The target is a Sel1 repeat family protein from Alphaproteobacteria.

Target sequence: MRNRFVVMLLTSAVALSASFAQAATRSNGPIEMAKVEDPASEMKCLEAFVNSEFDFAHSLCLSLAQQGMPDAQLVTGLMYALGEGTEQNSNLAKLWLKEAVRNGSLEAKEALVDLKLAD

Starting antibody Fv, with heavy (HC) and light (LC) chains each numbered sequentially: VH: EVQLVQSGAEVKKPGESLKISCKGSGYFFLMFYIGWVRQMPGKGLEWMGDIDPHNSQTTYSEKFKVQVTISADKSISTAYLQWSSLKASDTAMYYCARLRGFRIIPPPYVASYWGQGTLVTVSS VL: DIVMTQTPLSLSVTPGQPASISCRSSQSLVDSNGDTYLHWYLQKPGQSPQLLIYKVSDRFSGVPDRFSGSGSGTDFTLKISRVEAEDVGVYYCSQSLQYPITFGQGTKVEIK

The predicted pose of the binder on its target:
Amino acid sequence: MRNRFVVMLLTSAVALSASFAQAATRSNGPIEMAKVEDPASEMKCLEAFVNSEFDFAHSLCLSLAQQGMPDAQLVTGLMYALGEGTEQNSNLAKLWLKEAVRNGSLEAKEALVDLKLAD
Amino acid sequence: EVQLVQSGAEVKKPGESLKISCKGSGYFFLMFYIGWVRQMPGKGLEWMGDIDPHNSQTTYSEKFKVQVTISADKSISTAYLQWSSLKASDTAMYYCARLRGFRIIPPPYVASYWGQGTLVTVSS
Amino acid sequence: DIVMTQTPLSLSVTPGQPASISCRSSQSLVDSNGDTYLHWYLQKPGQSPQLLIYKVSDRFSGVPDRFSGSGSGTDFTLKISRVEAEDVGVYYCSQSLQYPITFGQGTKVEIK
């Protein structure tokens, strides 16, 4: 019987390491202070993430996370934890996952436990 | 709030086809697996299979592998359980459940949220 | 297949008293990283199952702290420190170490 609980995290991160450098150069624009009115923007962030479009996902999801959107905060935290679309950073992962928890994300609470970042 | 809403009860005859649904809301549907669990009248729980709704990759219990098809339509956040030809022994309650775990983090596949169930009755 | 065996299969409890349910697996539920994939569910009368405890001892969100899990390897225990009327139903242990995911037979808990 095959164990399906093993995830190929390192393979995905390695495949996107070249994109990682380009994501860092694209993240420099200011975010407009206007309220995000379109749920499709958060959905695009999440879809980019699941499609392994990590440079785009990191740029968009971080922008939306800074605006307080809890699913974008969750994905941004996961991307820092795994080094996807950005350099791996456990402190930033913990920061964003905790902010997602504060904003009501039960999934971020589970992620903190599973990633061994819970206090 | 996370919700899984299943289609209504079905009364069918042997040999008929059936497709029941499970619609997820209140969470990012594509990030979590959906599992199907059977409970025969007066009996315990049996895992039937699960699906990754992002890429439609499925895993089946050997018991159910040729009896049912699990599918998903990600555009409407819905998973399906389907029979091409029902038998009387398919009479049961069927639950969908969102499995805990992100597709890219190694988690236990535990069913954290459950649908309300769909009663399927197959009788002559 | 990993066989999950629960004892007792039925339990009558006076309200406010403790209850204990045992679950044994036919093989170790510990993975190569040291995590143990044993979980507990409650199915209240007429309701869907609900997750109580995952990975032996971690309570799911919203589950009261009177529920606790313990054990290791192949032997696991669910404890309810003070049984309340809302705790009646069938309790299932389950493993998710490997496919197929399997459940114990269930333990019916009643108030006497």

All structures and binding outcomes here are predictions from modelling, not measurements.

Problem 1. How does HC F102S, in CDR-H3, compare with the starting design?

Solution. Predicted binding is reduced. HC F102 rests against target L74 and E107, whereas the serine candidate cannot be placed reliably on the target. A small polar side chain probably cannot replace the ring's broad nonpolar surface. The starting design remains the current lead.

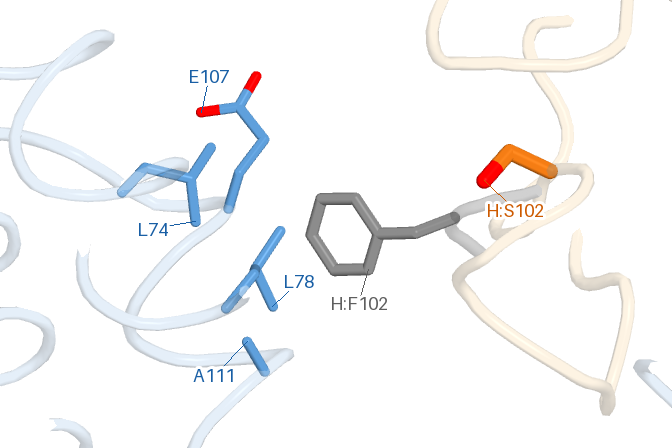
HC F102S laid onto the earlier pose, with the old side chain gray, the new one orange and target L74, L78, E107 and A111 blue. Each close-up shows one of several predicted models, with close polar atoms joined by dashes; the description keeps to bonds found in a majority of the models.

Problem 2. What does HC M31P do in CDR-H1?

Solution. It is strongly disfavored by the calculation. HC M31 lies against target F49, and with proline no dependable binding arrangement emerges. Proline lacks methionine's reach and constrains the backbone, and either change could be responsible.

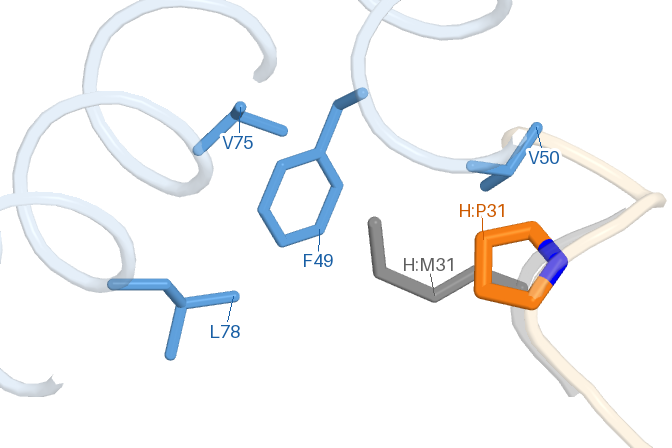
HC M31P superimposed on the earlier pose, with target F49, V50, V75 and L78.

Problem 3. How does an aromatic side chain fare at the same position, in HC M31W?

Solution. Computed binding goes down sharply. Methionine's contact with target F49 again gives way to an uncertain complex. Since both proline and bulky tryptophan do badly, the site may need a slender, flexible hydrophobic chain. HC M31 stays.

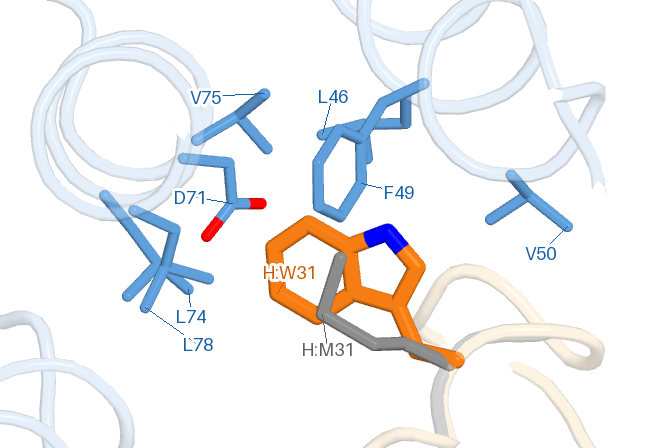
HC M31W with target L46, F49, V50, D71, L74, V75 and L78.

Problem 4. What follows from LC I101P, in CDR-L3?

Solution. This substitution is predicted to improve binding. Neither isoleucine nor proline keeps a steady contact with the target, so direct contacts do not explain the gain. The binder shifts on the target, perhaps because proline alters the loop's shape. The candidate becomes the current lead.

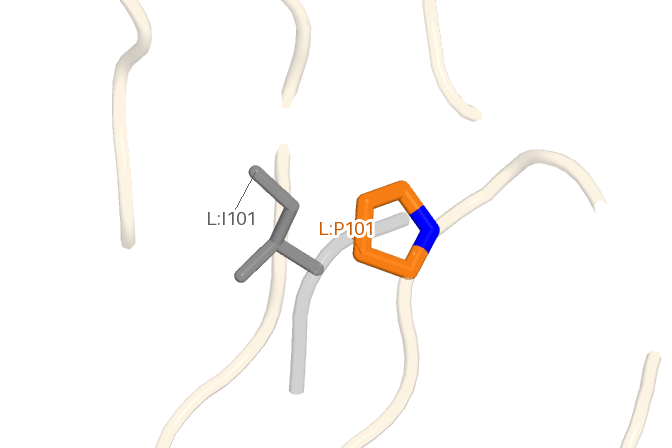
LC I101P, with no target residue near enough to be drawn.

Problem 5. With LC P101 in place, what is the effect of LC D58N in CDR-L2?

Solution. The candidate is far inferior by the score. LC D58 only grazes target V113, yet with asparagine the model finds no convincing placement for the binder. So faint a contact does not explain the loss. The two side chains are similar in size, which suggests that the negative charge matters indirectly.

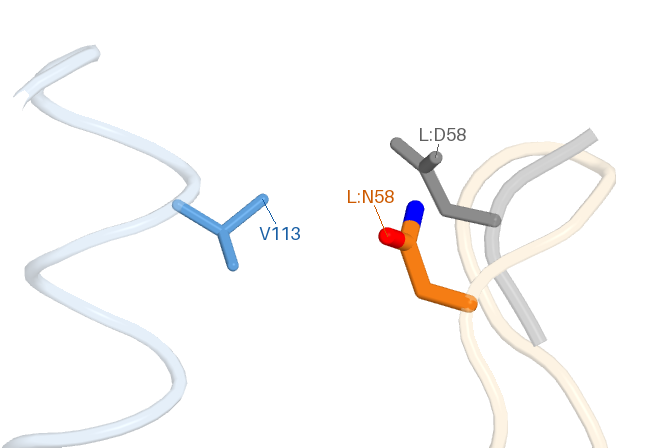
LC D58N with target V113.

Problem 6. HC F28Y adds a hydroxyl to a CDR-H1 ring. How does the prediction respond?

Solution. Predicted binding is greatly reduced. HC F28 nestles against target M43, L46, E47 and V50. Tyrosine keeps the contacts with target M43, L46 and V50 but loses E47 as the binder shifts. Its hydroxyl may be hard to accommodate on this largely nonpolar helical surface, since burying a polar group without a partner is costly.

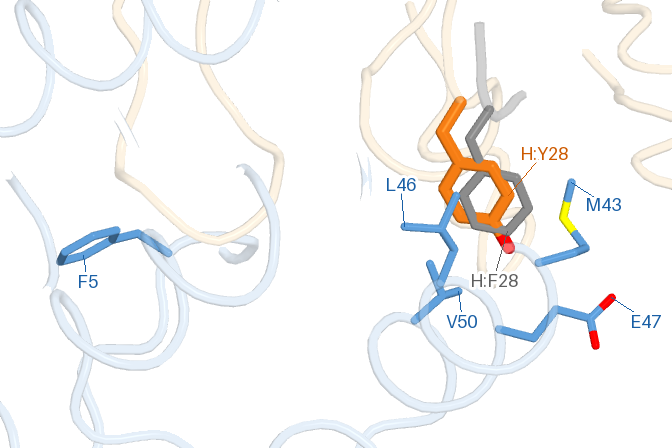
HC F28Y with target F5, M43, L46, E47 and V50.

Problem 7. What happens when HC F102L exchanges an aromatic side chain for an aliphatic one?

Solution. Computed binding goes down steeply. In the current lead, HC F102 spans target L74, L78, E107 and A111, while leucine, in a shifted pose, reaches only L78. Hydrophobic character alone seems insufficient without the ring's length and flat face.

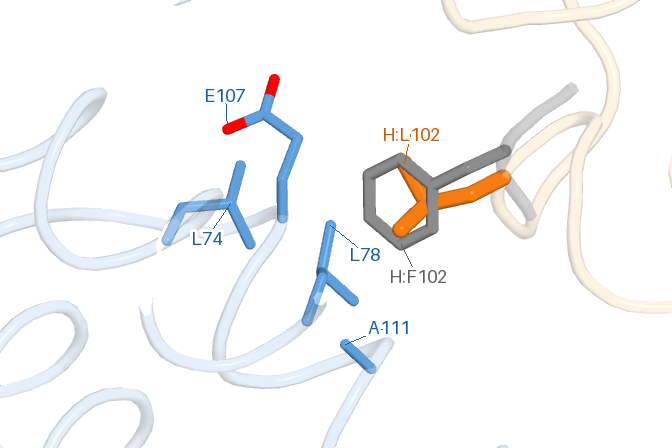
HC F102L with target L74, L78, E107 and A111.

Problem 8. How does the CDR-H3 substitution HC R100M compare with the current lead?

Solution. It is predicted to impair binding severely. HC R100 lies along target E110 and forms a salt bridge with target D114. The methionine candidate adopts a different pose, in which this residue merely brushes target V50 and N51. Methionine is long but neutral, so the positive charge probably helps hold the loop against the acidic helix.

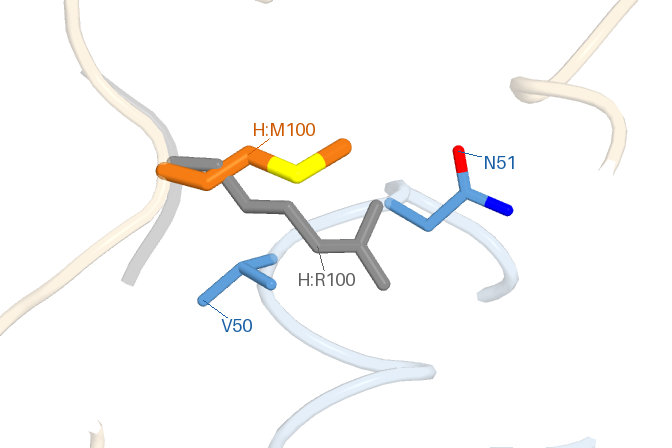
HC R100M with target V50 and N51, the old binder laid onto the new pose.

Problem 9. What is the result of placing glycine in CDR-H3 through HC F102G?

Solution. The candidate is heavily disfavored by the calculation. The ring that meets target L74, L78, E107 and A111 is gone, and no trustworthy pose remains. Glycine may also loosen the loop, but missing nonpolar surface is the simplest reading that covers serine and leucine too.

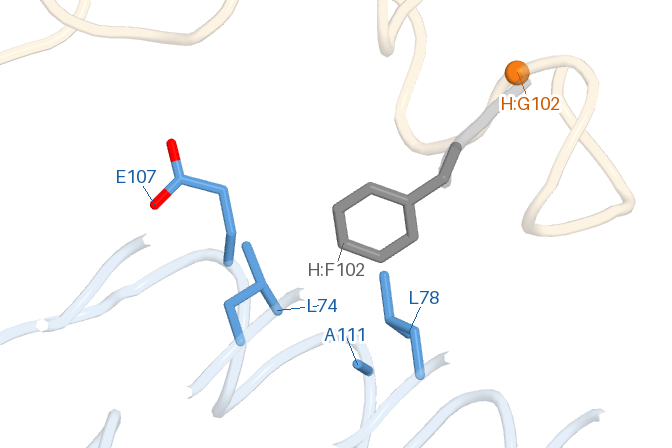
HC F102G superimposed on the earlier pose, with target L74, L78, E107 and A111.

Problem 10. HC I104R replaces a hydrophobic CDR-H3 residue with a charged one. How does it fare?

Solution. Computed binding goes up. HC I104 touches target F49 and L82. Arginine keeps target F49, contacts F54 in place of L82 and forms a salt bridge with E84. Its long stem seems to suit the aromatic rings while its charged tip reaches the acidic loop residue. The pose also shifts, and HC M31 gains a contact with target V75. HC R104 joins LC P101 in the current lead.

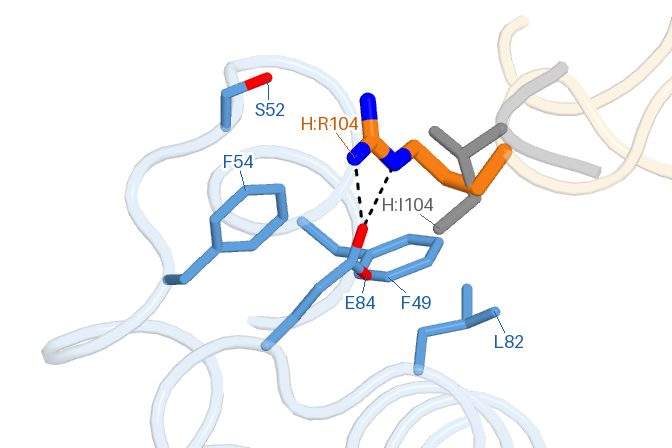
HC I104R with target F49, S52, F54, L82 and E84.

Problem 11. What does HC R104Y do at that same position?

Solution. Predicted binding is markedly reduced. Like arginine, tyrosine lies against target F49 and F54, and it adds hydrogen bonds to target S52 and the backbone of F49 and V50. However, the salt bridge with target E84 disappears. The new bonds apparently do not make up for the charge pair, and HC R104 is kept.

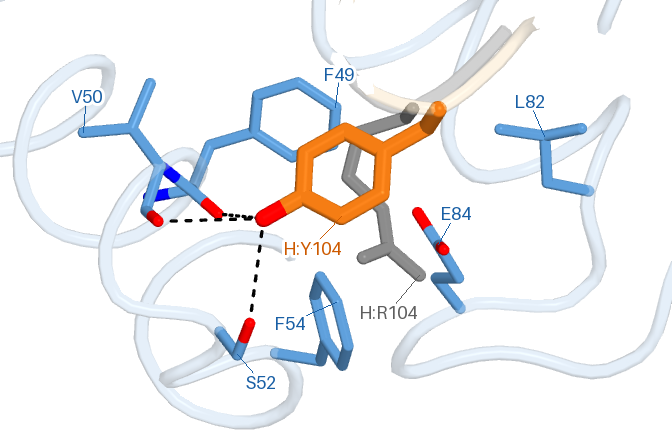
HC R104Y with target F49, V50, S52, F54, L82 and E84.

Problem 12. Where does HC F28L, in CDR-H1, stand against the current lead?

Solution. It is inferior by the score. Of phenylalanine's partners, target M43, L46, E47 and V50, leucine retains only L46. In a shifted pose it also meets target D71 and E107, with a backbone hydrogen bond to the latter. HC R98 switches its salt bridge from target E107 to E110, HC R100 loses its bridge to target E110, and HC M31 leaves target V75. The larger ring may therefore help seat the whole interface.

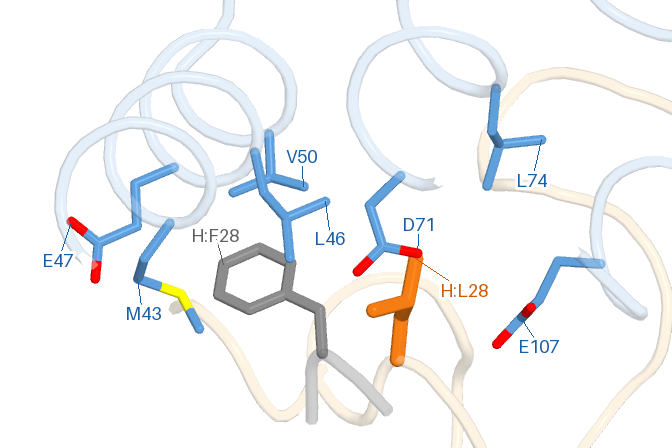
HC F28L with target M43, L46, E47, V50, D71, L74 and E107.

Problem 13. What comes of HC R103P, within CDR-H3?

Solution. The substitution is favored by the calculation. HC R103 donates a hydrogen bond to the backbone of target V50, whereas proline sits against target F49. The binder shifts, and HC M31 loses its contact with target V75. Proline rings often pair well with aromatic rings, and this one may also steady the loop. The current lead now carries HC P103, HC R104 and LC P101.

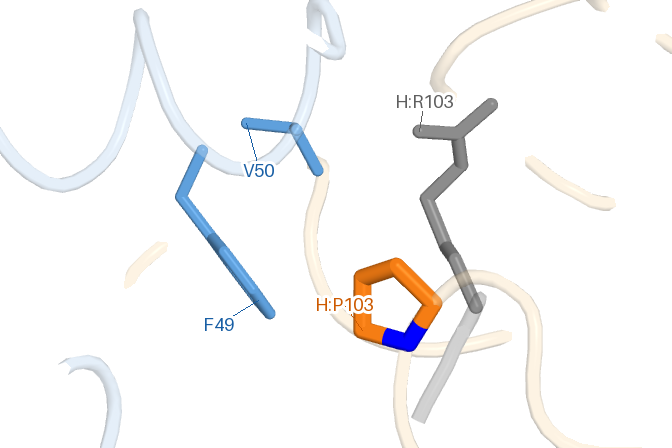
HC R103P with target F49 and V50.

Problem 14. How does HC H54D, in CDR-H2, affect the prediction?

Solution. It is predicted to impair binding. HC H54 touches target V50 and hydrogen bonds to target N51. Aspartate keeps only the V50 contact, and the pose shifts. The shorter side chain may fail to reach target N51, or its charge may be unwelcome on a target with many acidic residues.

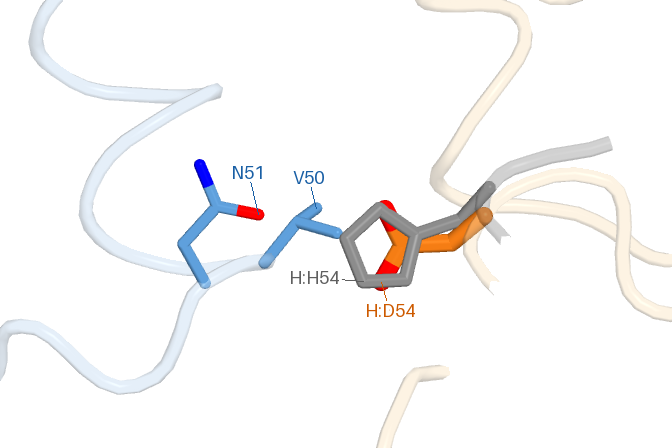
HC H54D with target V50 and N51.

Problem 15. What is the outcome of HC R100A in CDR-H3?

Solution. This candidate is much inferior by the score. In the current lead, HC R100 forms salt bridges with target E110 and D114. Alanine ends up against target V50 in a different binding arrangement. Both a long and a short neutral residue thus leave the acidic patch, strengthening the inference that charge anchors this position.

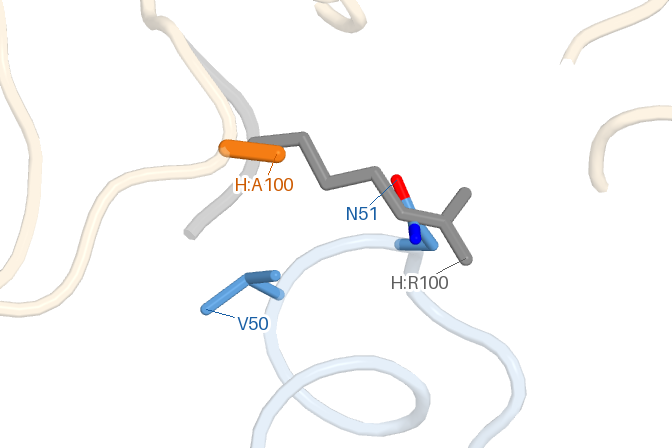
HC R100A with target V50 and N51, the old binder laid onto the new pose.

Problem 16. What does an added hydroxyl do in HC F32Y, in CDR-H1?

Solution. Predicted binding is essentially unchanged. Either ring rests on target E107, and HC M31 regains target V75 without evident benefit. The hydroxyl appears to be tolerated here, unlike at HC position 28. The current lead keeps HC F32.

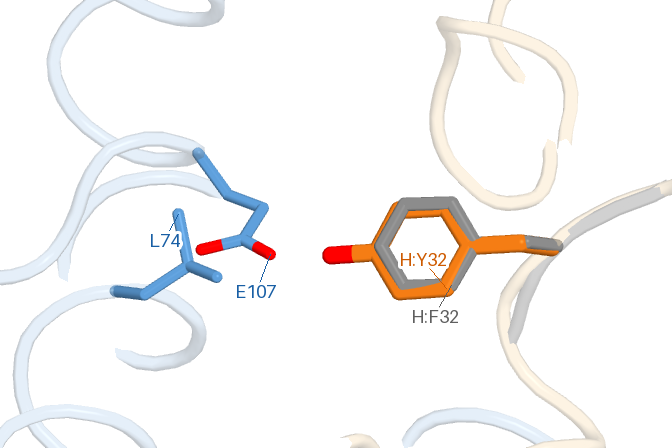
HC F32Y with target L74 and E107.

Problem 17. How does HC R104Y fare now that its neighbor is HC P103?

Solution. Computed binding goes down by a wide margin. Here HC R104 hydrogen bonds to target S52 and the F49 backbone, leans on F54 and forms the salt bridge with E84. Tyrosine keeps target S52 and F54 and touches L82 and E84, but loses the backbone bond and the salt bridge. Elsewhere, HC H54 gains a hydrogen bond to the target V50 backbone and HC I105 meets target L115, while LC Y54 and LC S61 lose their packing against target D114 and L106, respectively. The charge pair is missing from both tyrosine candidates, making its loss the likeliest cause.

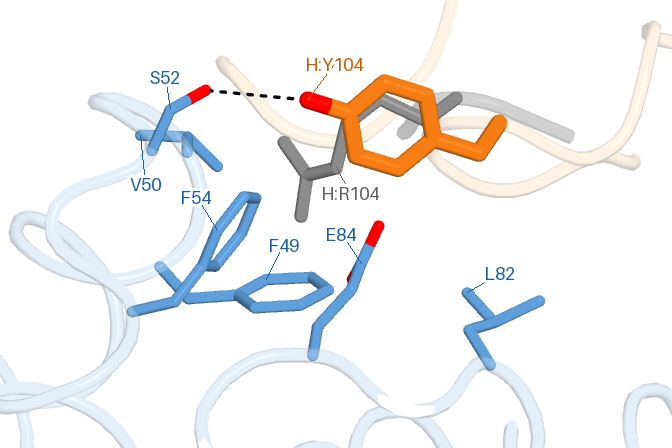
HC R104Y with target F49, V50, S52, F54, L82 and E84.

The best design overall combines LC I101P, HC I104R and HC R103P. It is far superior to the starting design by the score, and its interface is modelled with confidence.

Final sequence: VH: EVQLVQSGAEVKKPGESLKISCKGSGYFFLMFYIGWVRQMPGKGLEWMGDIDPHNSQTTYSEKFKVQVTISADKSISTAYLQWSSLKASDTAMYYCARLRGFPRIPPPYVASYWGQGTLVTVSS VL: DIVMTQTPLSLSVTPGQPASISCRSSQSLVDSNGDTYLHWYLQKPGQSPQLLIYKVSDRFSGVPDRFSGSGSGTDFTLKISRVEAEDVGVYYCSQSLQYPPTFGQGTKVEIK

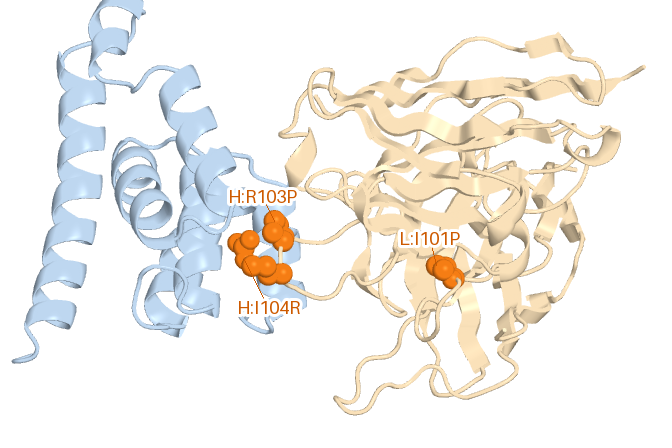
The whole final complex, with the target pale blue, the binder pale orange and the side chains that differ from the start as orange spheres.

The predictions favor a binder that covers this target's nonpolar helical patches and places positive charges at the acidic residues beside them. Phenylalanine is preferred at HC 28, against target M43, L46, E47 and V50, and at HC 102, against target L74, L78, E107, E110 and A111. Around target F49, the favored residues are a flexible methionine at HC 31 and a proline at HC 103. Histidine at HC 54 supplies a hydrogen bond to target N51, and proline is favored at LC 101 without steadily touching the target.

Arginine is preferred at HC 100, facing target E110 and D114, and at HC 104, where it joins packing on target F54 to a salt bridge with E84. The modelled bridges from HC R98 to target E107 and from LC D35 to target K116 also pair opposite charges, though no candidate tests them.

The calculations argue against neutral residues at HC 100 or 104, smaller side chains at HC 102, tyrosine or leucine at HC 28, proline or tryptophan at HC 31, aspartate at HC 54 and asparagine at LC 58. Added contacts alone are a poor guide: in these predictions, they do not compensate for losing a well-fitted ring or a well-placed charge.